User: What surface does this 90-residue minibinder cover on its target, a gamma-glutamylcyclotransferase AIG2-like domain-containing protein from Micromonosporaceae?

Target, possibly one domain of the protein: MRYLTRSFVLGALGRRKEVEQFVGPITLAGVRGIRWVSVWPWQDGYNVSVHDVQDLNDEHYRDLSVFPPLDPEDEDDTGYGRVIGHVHDPAEALELAERDTGASPDRWVNHGVAGEDYADFVLARRAQHQP

Starting binder: HNYLLEMFEAVKEIEKKLASGAYGEKAEKIRPLLEKALAKFKEVAGVEFKEVKNVEEFKELLKKLSSVQKRRIRRIFRDLLEDVYLVENQ

Expert: It covers an aromatic patch, target W40, W42 and Y80, bordered by the charged R16 and E18. Binder helix 1 lies against the aromatics, while helix 4 stretches from target S65 to R16. All structures and outcomes here are computed, so experiments might show something different.

User: With the start as our reference, what do the binder mutations Y3R and R74E do?

Expert: Predicted affinity holds about level, and the reference stays. Binder R3 loses the tyrosine's contacts with target W40 and W42, while E74 gains hydrogen bonds to the backbone of target G79 and Y80. The binder shifts, and gains may offset losses.

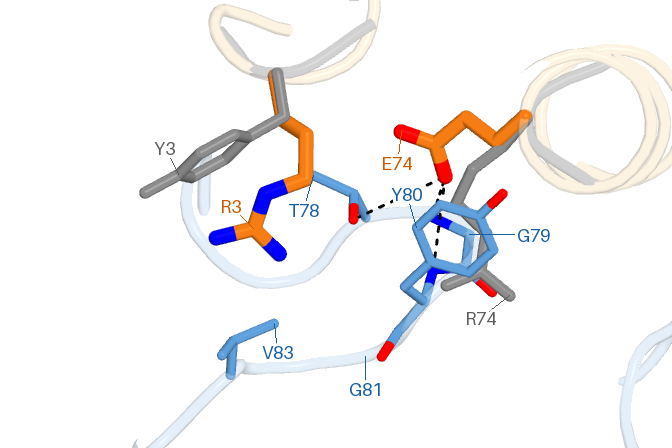
Y3R and R74E near target G79, Y80 and V83, with the old binder overlaid on the new pose, old side chains gray, new ones orange and target residues blue. These views use one predicted model apiece and draw its polar contacts as dashes; only those that persist from model to model count as bonds in the text.

User: What about R71V with Y85Q, both on helix 4?

Expert: This candidate scores below the reference. Binder R71 originally hydrogen-bonds to the backbone of target S65, and Y85 rests against target R16 and Q43. Valine cannot make that bond and glutamine lacks the ring, but the candidate has no reliable placement to confirm either explanation.

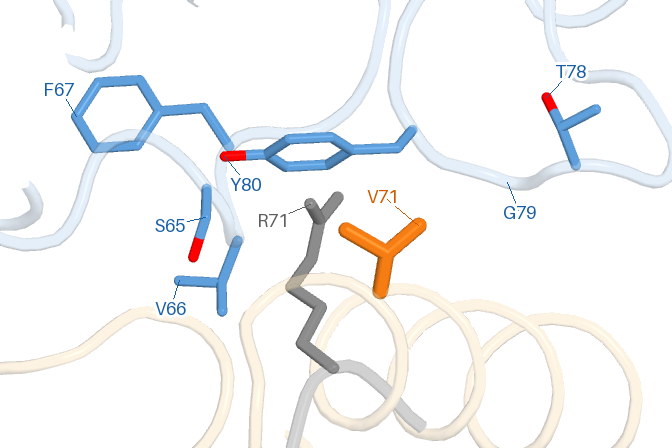
R71V beside target S65 and V66.

User: And E6R with E82Y?

Expert: The pair is predicted to weaken binding. In the reference, binder E6 touches target W42, and E82 forms a salt bridge with target R16. Both acids go, but the new arrangement is too uncertain to reveal a cause.

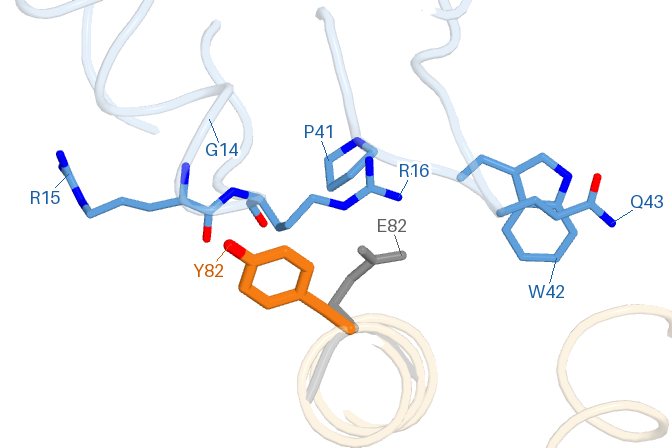
E82Y near target R16 and P41, overlaid on the earlier pose.

User: How do R78L and E82D fare?

Expert: They score about even with the reference and are not kept. Binder position 78 trades a salt bridge with target E18 for hydrophobic contact with W40, perhaps a fair exchange. The shorter binder D82 still pairs with target R16 but no longer reaches P41.

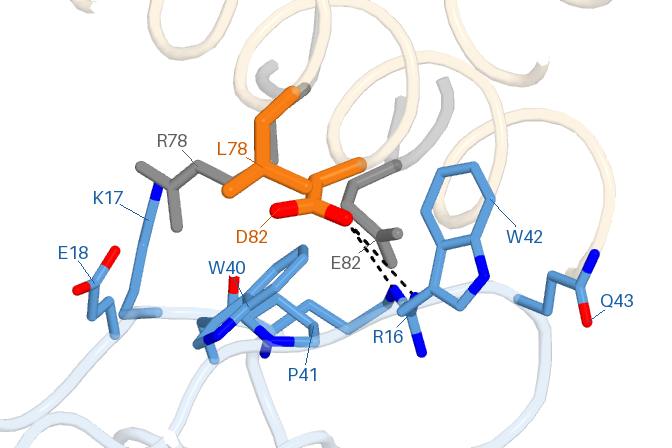
E82D and R78L among target R16, E18 and W40.

User: What happens with N2E and E82Q?

Expert: Predicted affinity falls. Binder N2, in the opening loop, grazes target D76 and D77, which might repel a glutamate. Q82 removes the binder's charge opposite target R16. With no dependable bound structure, neither mutation can be singled out.

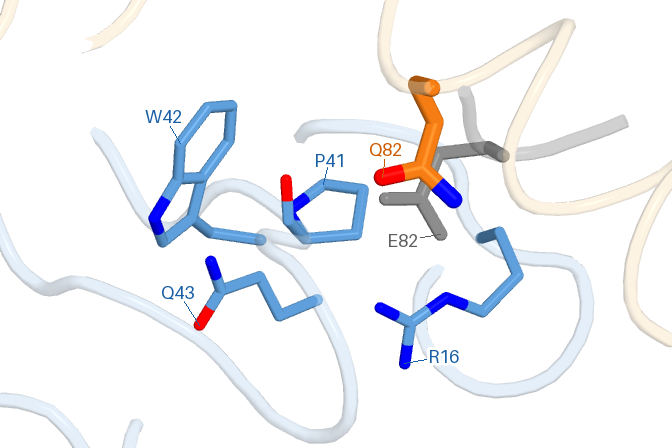
E82Q near target R16 and P41.

User: What about R71K and R74F?

Expert: Together they are predicted to strengthen binding, and this candidate becomes the reference. Binder K71 exchanges the hydrogen bond to target S65 for a salt bridge with E75. Binder F74 contacts target W40 and G79 as well as Y80, the arginine's partner. A ring plausibly suits this aromatic patch, though either mutation could carry the gain.

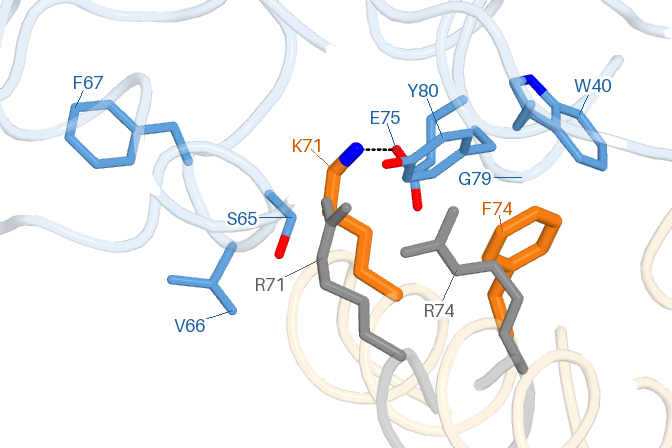
R71K and R74F with target W40, E75, G79 and Y80.

User: And S67A with R78V?

Expert: That is computed to be unfavorable. On helix 4, A67 loses serine's contact with target E75. Binder V78 keeps target W40 but gives up Y80 and the E18 salt bridge. Binder R75 picks up that bridge, apparently without making up for the losses.

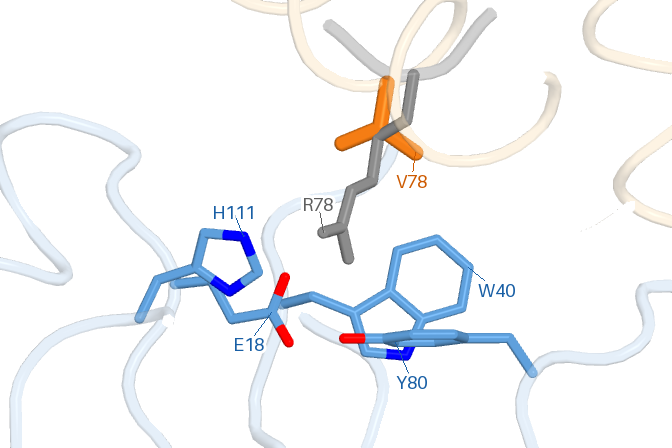
R78V near target E18, W40 and Y80.

User: How does Y3E with S67Y compare?

Expert: It scores below the reference. Binder E3 lets go of target W42 and V83, while Y67 moves from target E75 to P68 and P69. A carboxylate is probably a poor substitute for a ring on that nonpolar surface.

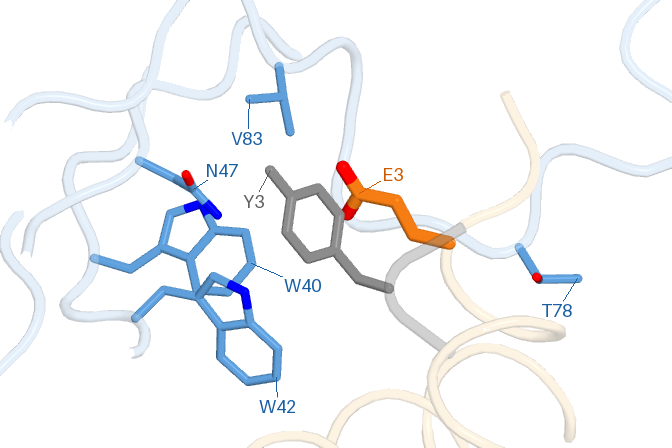
Y3E beside target W40, W42 and V83.

User: What do H1Q and Y85F do?

Expert: Predicted binding is essentially unchanged, so neither is kept. Binder H1 only brushes target D77 and T78, and Y85 touches target R16. Neither replacement holds a lasting contact, suggesting these contribute little in this reference.

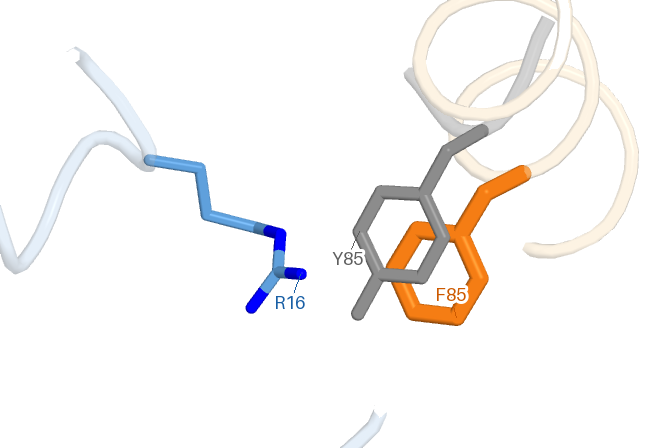
Y85F beside target R16.

User: And H1S with L34F?

Expert: The candidate scores about level, and the reference stands. Binder S1 merely grazes target T78, and position 34, on helix 2, has no persistent target contact with either side chain.

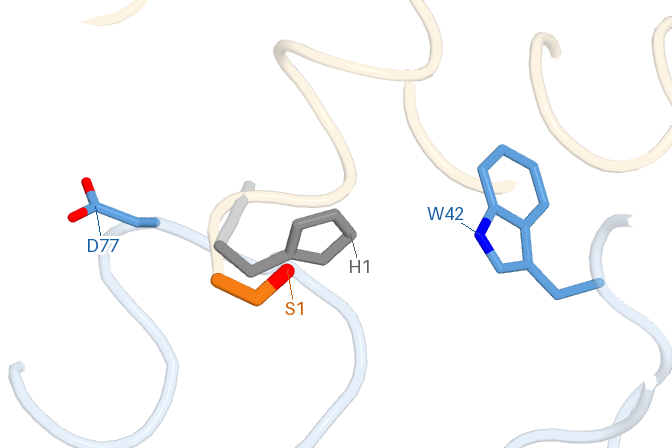
H1S near target W42 and D77.

User: What about M7H with E82A?

Expert: Predicted affinity rises sharply, making this the new reference. Binder H7 lies against target W40 and W42, as methionine does. A82 still touches target R16 but loses the salt bridge, which thus appears dispensable. Elsewhere, binder N2 and K71 gain hydrogen bonds to target D77 and S65 respectively, while links to target D76 disappear. These exchanges do not readily explain so large a gain.

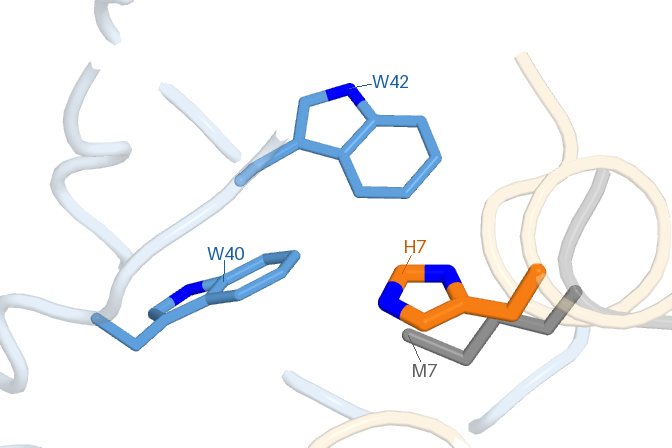
M7H against target W40 and W42.

User: How do Y3V and R78Y fare?

Expert: They score far below the reference. There, binder Y3 spans target W40, W42, N47, D76 and V83, and R78 pairs with target E18. Valine has less reach and tyrosine lacks the positive charge, so both could matter, but the candidate cannot be placed with confidence.

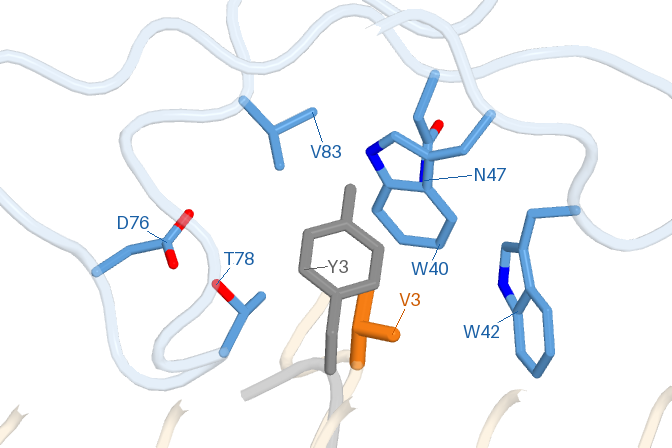
Y3V among target W40, W42, N47 and V83.

User: And Y3S with Y85F?

Expert: This is computed to be strongly unfavorable. Binder S3 retains none of the tyrosine's steady contacts, whereas F85 still meets target Q43, D44 and R16. Since Y85F also appears in a neutral candidate, losing the ring at position 3 is the likelier cause.

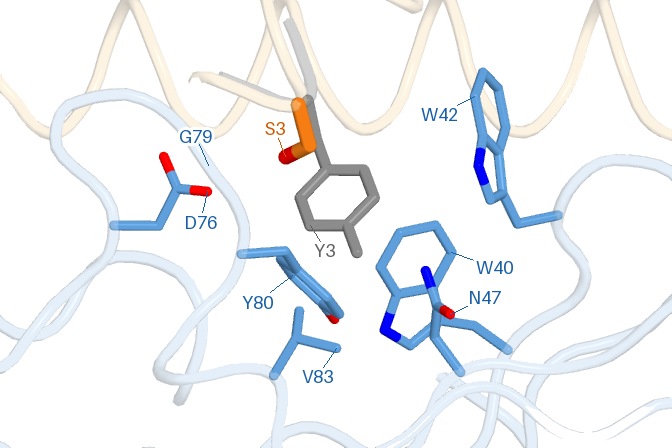
Y3S near target W40, W42 and V83.

User: What do E6M and R75Q change?

Expert: Predicted affinity barely moves, and the reference stays. Binder M6 touches target W42 just as glutamate does. Q75 loses the arginine's hydrogen bond to target H111, with no evident net cost to the pair.

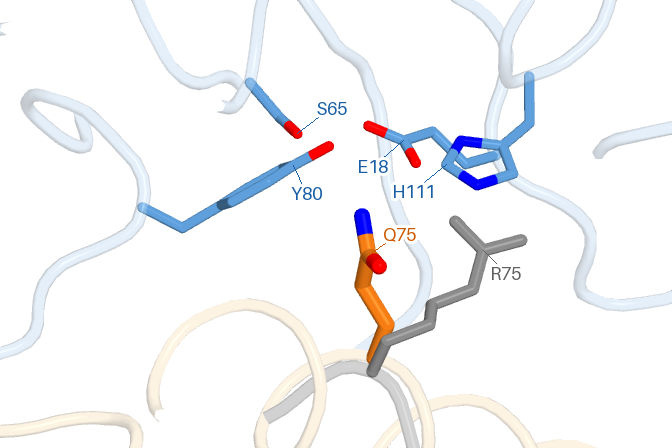
R75Q near target S65, Y80 and H111.

User: What about H7M with A22S?

Expert: This candidate scores above the reference and replaces it. The restored binder M7 contacts target W40 and W42, as histidine does, while S22 sits in a loop without stable target contact. Flexible, nonpolar methionine may fit the tryptophans better, though it is not tested alone. Binder R75 also gains a salt bridge to target D63 and a hydrogen bond to S65.

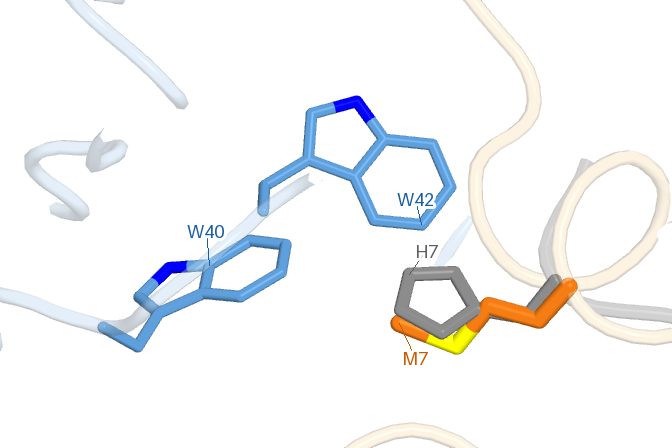
H7M against target W40 and W42.

User: And N2S with L86E?

Expert: The pair is predicted to weaken binding greatly. Binder S2 only skims target D77, which asparagine lies against. On helix 4, E86 keeps target R15 but loses R16 and forms no salt bridge. Leucine's nonpolar contact may suit these arginines better than an opposite charge, though N2S could share the blame.

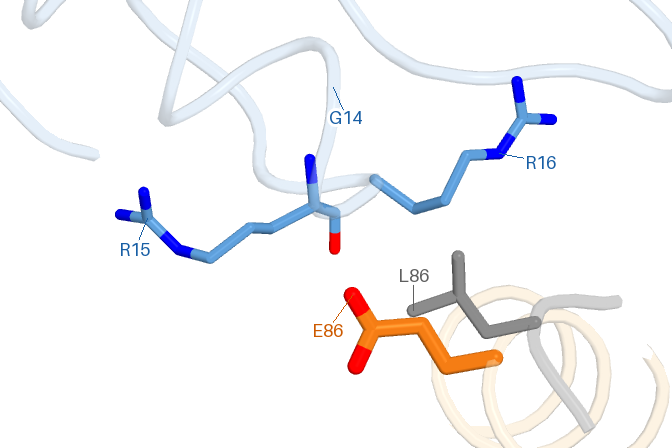
L86E beside target R15 and R16.

User: Which design is best overall?

Expert: The one carrying A22S, R71K, R74F and E82A, with methionine back at position 7. It scores far above the start, and its interface is predicted with confidence.

Final binder: HNYLLEMFEAVKEIEKKLASGSYGEKAEKIRPLLEKALAKFKEVAGVEFKEVKNVEEFKELLKKLSSVQKKRIFRIFRDLLADVYLVENQ

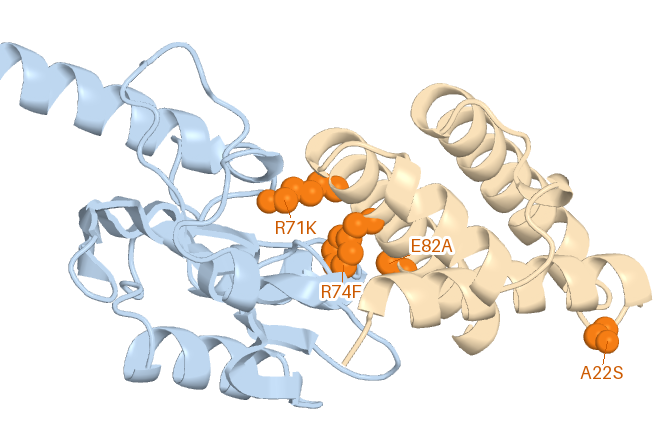
The final complex, with the target pale blue, the binder pale orange and side chains that differ from the start as orange spheres.

User: What does this target want from a binder?

Expert: The predictions favor covering target W40, W42 and Y80 with large aromatic or nonpolar side chains: binder Y3, M7 and F74. Around them, they favor positive residues on helix 4, with K71 hydrogen-bonding to target backbone, R78 pairing with target E18, and the more replaceable R75 with target D63.

Near target R15 and R16, they favor a small A82 and packing from binder Y85 and L86, with no need for a salt bridge to target R16. Binder positions 1 and 34 appear tolerant.

The predictions argue against small or acidic residues at binder position 3, valine at 71 or 78, tyrosine at 78 or 82, and glutamate at 2 or 86. Because the mutations come in pairs, each single-position preference remains an inference.